# Designing an antibody Fv against a Prolixibacteraceae peptide

The target is a putative ribosomally synthesized peptide with a nif11-like leader, from Prolixibacteraceae.

Target (residues unprefixed): MAINDAMKFIRESQKDYELRKQVNQCTPDDLFEKLKALGYEFDQSEFEESINMMHVKCQFEEQANQLMQTDMWFKMLLS

Starting Fv (heavy chain H:, light chain L:, each numbered sequentially): VH: QVQLQESGPGLVAPSQSLSITCTVSGFSLTSYKVNWVRQPPGKGLEWLGMIWRDGSTSYNSALKSRLSISKDNSKSQVFLKMNSLHTDDTARYYCARAQISYMDYWGQGTTVTVSS VL: DIVLTQSPASLSASVGETVTITCRASGNVYKFTAWYQQKQGKSPQLLVYYADYLADGVPSRFSGSGSGTQYSLKINSLQPDDFGSYYCQHYLNDIFTFGGGTKLEIK

Co-folded model of the target and the binder:
Amino acid sequence: MAINDAMKFIRESQKDYELRKQVNQCTPDDLFEKLKALGYEFDQSEFEESINMMHVKCQFEEQANQLMQTDMWFKMLLS
Amino acid sequence: QVQLQESGPGLVAPSQSLSITCTVSGFSLTSYKVNWVRQPPGKGLEWLGMIWRDGSTSYNSALKSRLSISKDNSKSQVFLKMNSLHTDDTARYYCARAQISYMDYWGQGTTVTVSS
Amino acid sequence: DIVLTQSPASLSASVGETVTITCRASGNVYKFTAWYQQKQGKSPQLLVYYADYLADGVPSRFSGSGSGTQYSLKINSLQPDDFGSYYCQHYLNDIFTFGGGTKLEIK
Repeated sequence: MAINDAMKFIRESQKDYELRKQVNQCTPDDLFEKLKALGYEFDQSEFEESINMMHVKCQFEEQANQLMQTDMWFKMLLS
Repeated sequence: QVQLQESGPGLVAPSQSLSITCTVSGFSLTSYKVNWVRQPPGKGLEWLGMIWRDGSTSYNSALKSRLSISKDNSKSQVFLKMNSLHTDDTARYYCARAQISYMDYWGQGTTVTVSS
Repeated sequence: DIVLTQSPASLSASVGETVTITCRASGNVYKFTAWYQQKQGKSPQLLVYYADYLADGVPSRFSGSGSGTQYSLKINSLQPDDFGSYYCQHYLNDIFTFGGGTKLEIK
């Protein structure tokens, strides 16, 4: 299920400098194709659902801040 | 290679309008955002506004009533218009390409002097 | 709106020294910060984005750090070519804001 790919991408983009750098170079039109080439197949609604699911599991403010940062970052990639 | 170049009037009288053109090459205006930033002599950088790839805009709240940003994708041009000029609007005006949350390529800037 | 307070406003240092410039935000900016170098008479150039990512072609003696409301630019082993002005910047809610700048002068 593509939710698993979205959650994997969220976790890895928080700690993998080179992954984040490569994704930062995308335009909105080629973002999801690039992500698929990197091993992550999901759409925007699956990303949003994954953020919501992971937010419910946060126990600490730092975890929630990192997740919010990732959500904001991804929305900026699309705009 | 990515380039941005500003072209403006040089000298403008107070109360008149400023029009500056940013001509871009090496990238498409349908794929990137473009910002306008100014710098008064001897002072810091001040963000003026941004145009998104879809043509929507965002402006510095203090200047919003006087600013208009537009573009022509087919000509690779972004336009800044500022109305009701004051001498305090004397500055070097830059356009810059935005990548997500930062400006990775800047034009050389064009100096605009607002004086009688 | 978020206010960025940059310090110091000016700084003198010798070649070979290490300097740190700070940028304090009035609220959490979630690492959506960048640093720019501006040499006299030139356009700004990107040094650091996303708080701690080094822009392509920038020497590794530059580094950024920070989270929340506190951010820093560090320049190791200062070179003569490093003098000029430095600006921090944030982006949130479709708005860019710059810090007031730091003028770095080589002794």

All structures here are computed, so every effect on binding is a prediction rather than a measurement.

## CDR-H3 and the light-chain aromatics

Problem: H:I100 rests against target N24, M76 and L77. L:Y30 lies across N65, M68, Q69 and M72, its backbone hydrogen-bonding to Q69. Does H:I100->V/L:Y30->G enhance predicted binding?

Solution: No, it sharply reduces it, and no reliable complex emerges. Glycine removes a broad aromatic surface and loosens the backbone, making it a plausible cause, but this candidate cannot separate the replacements.

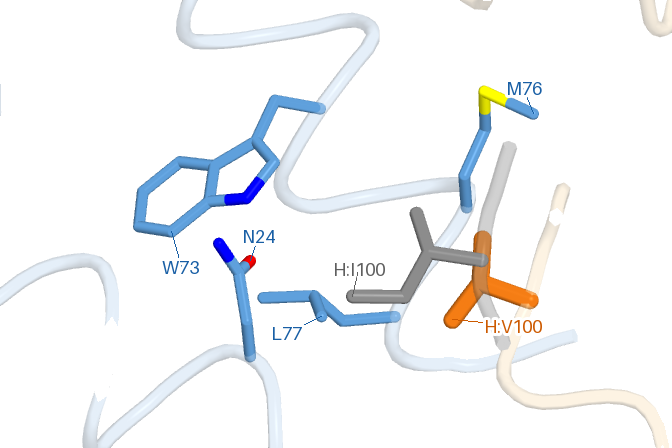
H:I100->V near target N24, W73, M76 and L77, with the old side chain gray, the new one orange and the target blue. Here and below, any dashes link polar atoms that lie close in one sampled model; a bond that most other predictions lack is treated as absent in the text.

Problem: H:Y102 only grazes target N24. How would you describe the impact of H:Y102->R on binding?

Solution: Positive, most likely, and this candidate becomes the parent sequence. The arginine hydrogen-bonds to the N24 backbone, while H:Q99 gains packing against Q25 and bonds to the backbones of Q25 and C26. A long, flexible donor seems well suited to this helix end.

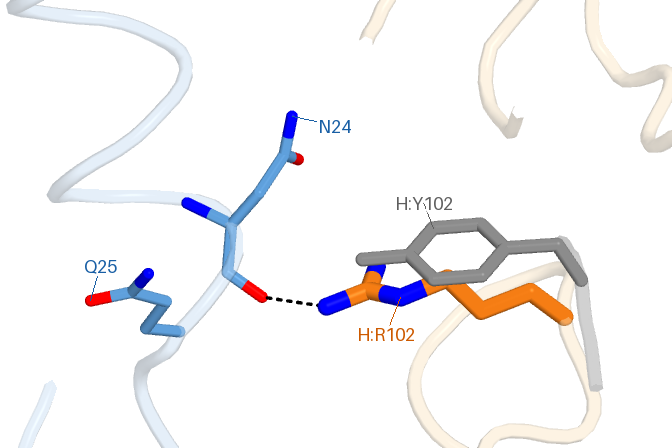
H:Y102->R beside target N24 and Q25.

Problem: L:Y50 both contacts and hydrogen-bonds to target R20 and Q69. Consider L:Y50->K. Is it predicted to raise, lower or preserve binding?

Solution: It lowers it greatly, leaving the binder's placement uncertain. Lysine lacks the flat ring and would bring positive charge near R20, and either could be costly.

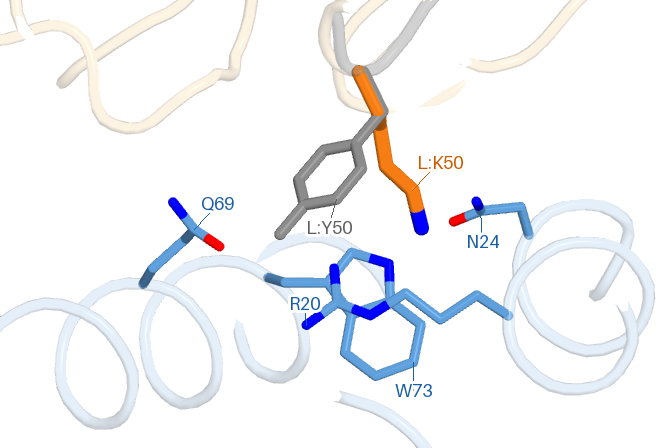
L:Y50->K laid onto the earlier pose, with target R20, N24, Q69 and W73.

Problem: L:Y91 sits against target M76. Is L:Y91->W worth pursuing for binding?

Solution: No, it is predicted to bind far worse, with no dependable pose. Aromatic rings generally suit methionine, but the larger indole may not fit here.

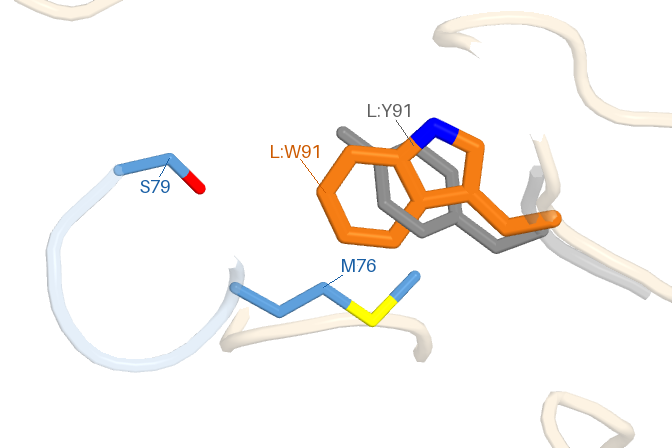
L:Y91->W near target M76 and S79.

Problem: H:I100 lies against target N24, M76 and L77. Does H:I100->V alone lose predicted affinity?

Solution: No, it gains affinity and joins the parent sequence. Valine keeps only the M76 contact, so added packing is not the explanation; a shorter side chain may let the loop settle better. This also points to L:Y30->G as the liability in the earlier pair, although the parent sequence has since changed.

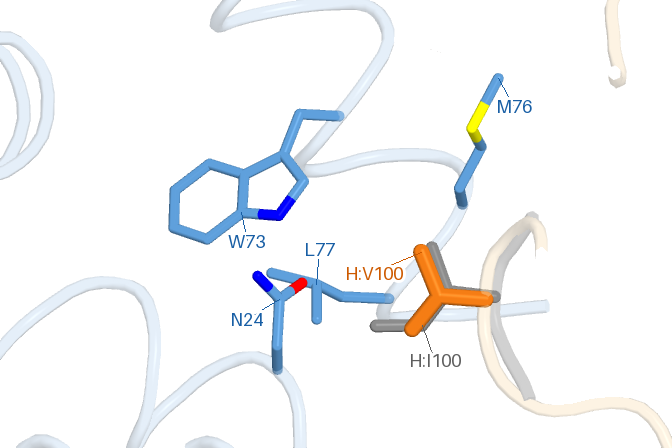
H:I100->V among target N24, W73, M76 and L77.

## Around the target's last helix

Problem: H:K33 leans on target S79, while H:A98 makes no lasting contact. Say whether H:K33->S/H:A98->R raises predicted binding.

Solution: It does, and both replacements carry forward. H:R98 hydrogen-bonds to S79 and to the backbones of M76 and S79, while H:S33 only brushes S79. H:V100 regains L77, though H:Q99 stops packing against Q25. Arginine probably satisfies exposed oxygens at the helix end, and serine may make room for it, but neither replacement is tested alone.

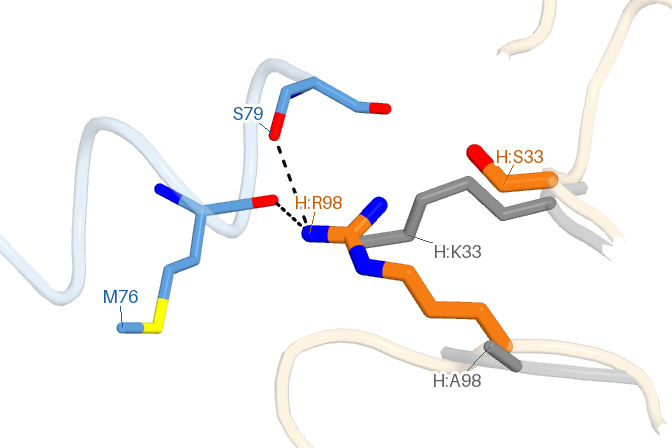
H:K33->S/H:A98->R near target M76 and S79.

Problem: L:L92 lightly touches target M72 and M76. Does L:L92->M enhance predicted binding?

Solution: No, binding is essentially unaltered, and the parent sequence stays. Methionine settles against M72, but this exchange of similar hydrophobic side chains apparently adds little.

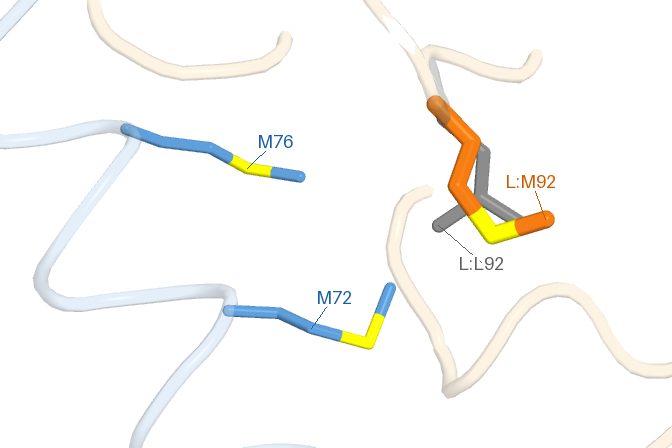
L:L92->M beside target M72 and M76.

Problem: H:R53 rests on target P28, forms a salt bridge with D29 and hydrogen-bonds to the L78 backbone. H:V100 now contacts N24, M76 and L77. How would you describe the impact of H:R53->F/H:V100->I on binding?

Solution: Strongly negative, most likely, with no trustworthy pose. Phenylalanine can supply neither the charge nor the hydrogen bond. Since earlier complexes accommodate H:I100, losing the arginine is the likelier main cause.

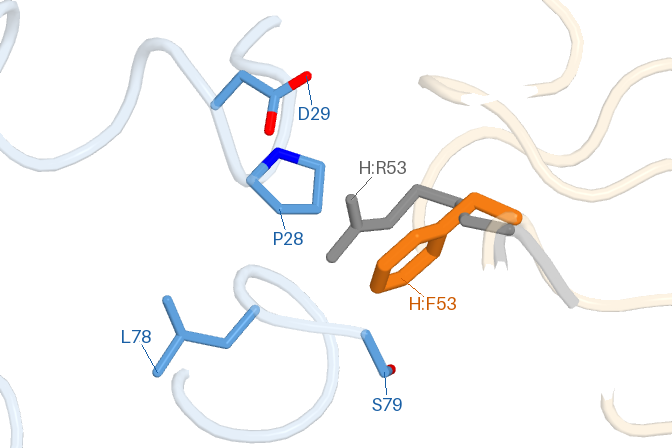
H:R53->F laid onto the earlier pose, with target P28, D29, L78 and S79.

Problem: H:R98 hydrogen-bonds to target M76 and S79, and L:L54 skims Y17. Consider H:R98->I/L:L54->F. Is it predicted to raise, lower or preserve binding?

Solution: It lowers it substantially. H:I98 makes no lasting contact, H:Q99 loses its bond to the Q25 backbone, and L:F54 still only skims Y17. The missing arginine bonds probably matter most, though the pair leaves room for doubt.

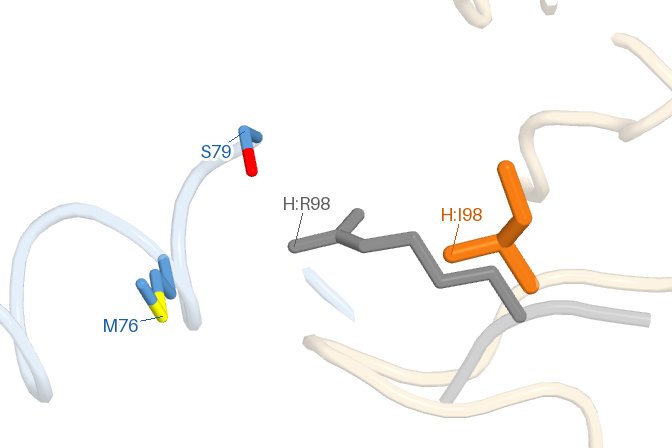
H:R98->I near target M76 and S79.

## CDR-L3 and its neighbouring loops

Problem: L:I95 has no persistent contact with the target. Is L:I95->V worth pursuing for binding?

Solution: Not for binding; the prediction is about unchanged, and the parent sequence stays. Valine makes no steady contact either, which fits a conservative replacement away from the interface.

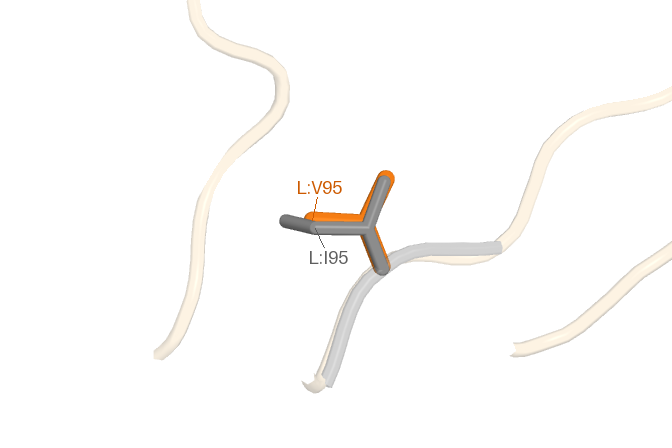
L:I95->V, with no target residue close enough to draw.

Problem: H:V100 touches target N24, M76 and L77, and H:R102 bonds to the N24 backbone. Does H:V100->I/H:R102->Y lose predicted affinity?

Solution: Yes, affinity is lost. Isoleucine touches the same residues, but tyrosine only grazes N24, and H:Q99 loses its Q25 backbone bond. Undoing both replacements agrees with their separate earlier gains.

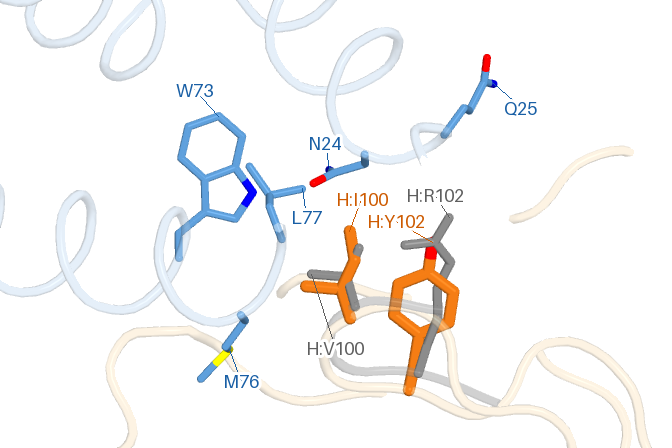
H:V100->I/H:R102->Y with target N24, Q25, W73, M76 and L77.

Problem: L:A51 makes no steady target contact, and L:L92 lightly touches M72 and M76. Say whether L:A51->L/L:L92->M raises predicted binding.

Solution: It does, and both enter the parent sequence. L:M92 rests on M72, while L:L51 still has no steady contact. L:K31 gains packing and a backbone hydrogen bond with Q69, although it approaches the like-charged R20. L:Y30 loses its Q69 bond, L:Y49 its packing on N24, and L:Y50 its packing on R20.

Because L:L92->M alone is neutral, L:A51->L appears to matter, by itself or in combination, perhaps by repositioning nearby loops.

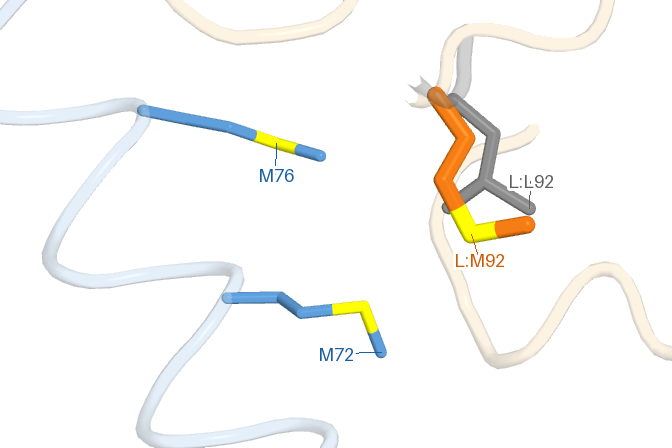
L:L92->M next to target M72 and M76.

## The CDR1 loops and nearby positions

Problem: H:S31 hydrogen-bonds to target D29, and H:Y32 lies against T27. Does H:S31->Y/H:Y32->N enhance predicted binding?

Solution: No, it reduces it. H:Y31 touches D29 without the hydrogen bond, and H:N32 hardly reaches T27. L:Y49 regains N24 packing as H:V100 loses it. This target loop seems to prefer the original arrangement, with a small hydroxyl by the carboxylate and a ring by the threonine.

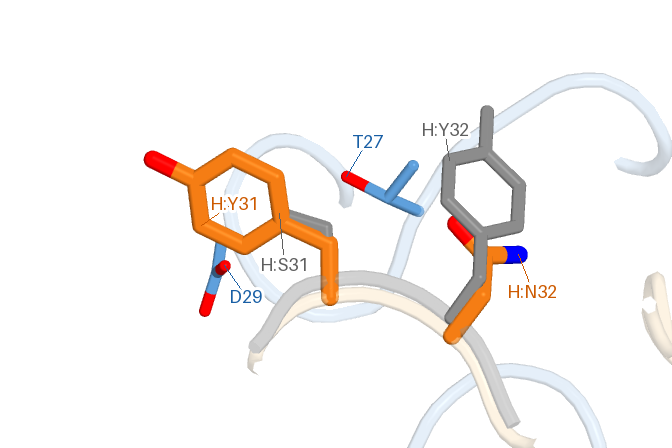
H:S31->Y/H:Y32->N facing target T27 and D29.

Problem: L:K31 sits near the positive target R20, contacts Q69 and bonds to it through its own backbone. How would you describe the impact of L:K31->L on binding?

Solution: Negligible, most likely, so lysine stays. Leucine keeps both Q69 interactions and removes the like-charge pairing, while H:V100 loses N24. The repulsion may be mild, or the changes may cancel.

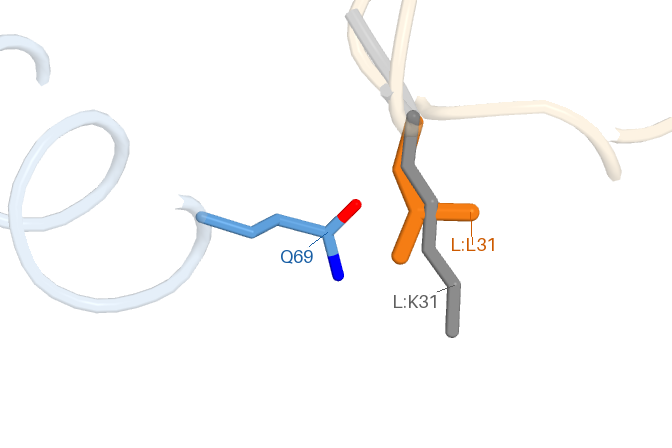
L:K31->L beside target Q69.

Problem: H:R98 bonds to target M76 and S79, and framework residue L:Y49 hydrogen-bonds to Q25. Consider H:R98->P/L:Y49->W. Is it predicted to raise, lower or preserve binding?

Solution: It lowers it markedly. Proline makes no lasting contact, and tryptophan lies against N24 instead of bonding to Q25. H:V100 and H:R102 lose their N24 interactions, and L:Y53 its Y17 backbone bond. Both replacements remove hydrogen bonds, and proline may distort CDR-H3, so either could contribute.

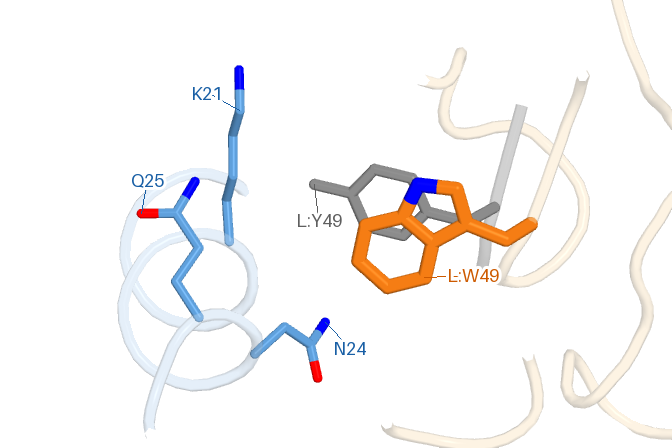
L:Y49->W near target K21, N24 and Q25.

Problem: H:S101 just brushes target M76, while L:F32 nestles among Q69, M72, W73 and M76. Is H:S101->Y/L:F32->I worth pursuing for binding?

Solution: No, it is predicted to bind much worse, and no convincing complex forms. Isoleucine may cover this helix face poorly, tyrosine may crowd the region near M76, or both.

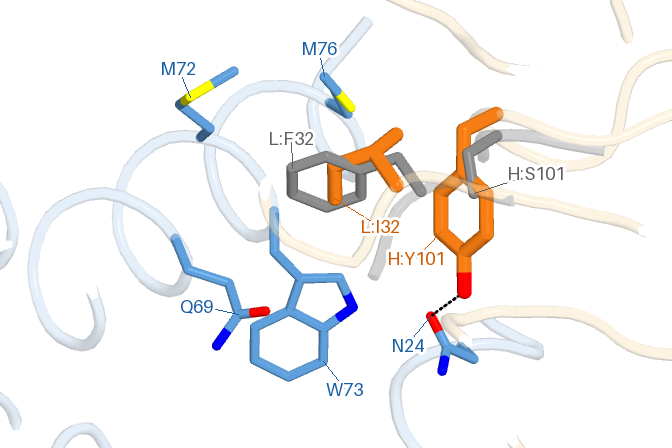
H:S101->Y/L:F32->I with target N24, Q69, M72, W73 and M76.

Problem: H:R98 hydrogen-bonds to target M76 and S79, and L:Y30 now rests on Q69 and M72. Does H:R98->G/L:Y30->F lose predicted affinity?

Solution: Yes, a great deal. Glycine has no steady contact, and L:F30 lies against M68 and Q69. H:Q99 and H:V100 lose their N24 interactions, and L:Y49 its Q25 bond. Every candidate that removes H:R98 fares badly, which implicates that loss, although each carries a second replacement.

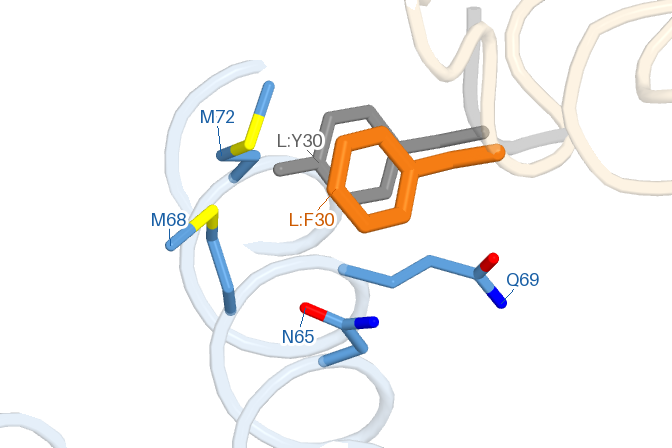
L:Y30->F near target N65, M68, Q69 and M72.

## What this target wants from a binder

The best design carries H:K33->S/H:A98->R/H:I100->V/H:Y102->R/L:A51->L/L:L92->M. It is predicted to bind far better than the starting Fv, with a confidently modelled interface.

Final Fv: VH: QVQLQESGPGLVAPSQSLSITCTVSGFSLTSYSVNWVRQPPGKGLEWLGMIWRDGSTSYNSALKSRLSISKDNSKSQVFLKMNSLHTDDTARYYCARRQVSRMDYWGQGTTVTVSS VL: DIVLTQSPASLSASVGETVTITCRASGNVYKFTAWYQQKQGKSPQLLVYYLDYLADGVPSRFSGSGSGTQYSLKINSLQPDDFGSYYCQHYMNDIFTFGGGTKLEIK

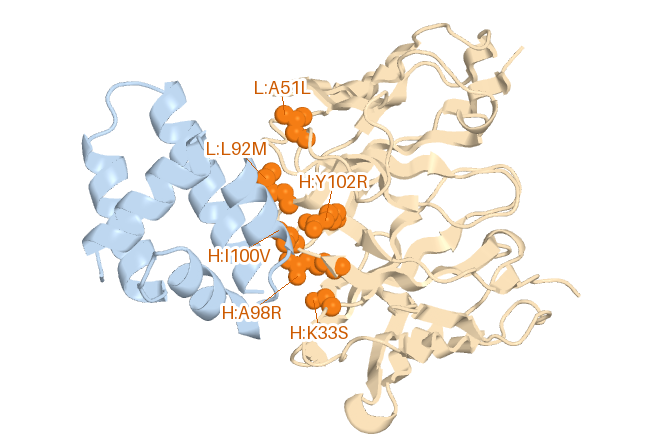
The whole final complex, with the target pale blue, the binder pale orange and side chains that differ from the start as orange spheres.

The predictions favor hydrogen-bond donors at the target's helix ends: H:R98 for M76 and S79, and H:Q99 with H:R102 for the backbone from N24 to C26. At the adjoining loop, they favor positive H:R53 and small, polar H:S31 by D29, with aromatic H:Y32 on T27.

Along the helix face from Q69 to M76, they favor keeping the rings of L:Y30, L:F32, L:Y50 and L:Y91, with compact valine at H:100. L:Y53 covers Y17, R20 and K21, and H:W52 meets S79, though neither is varied here. Leucine at L:51, alongside L:M92, appears to help indirectly.

The predictions argue against lysine at L:50 and tryptophan at L:91. Less certainly, since the evidence comes from paired replacements, they discourage removing H:R53 or H:R98 and giving up the rings at L:30 or L:32.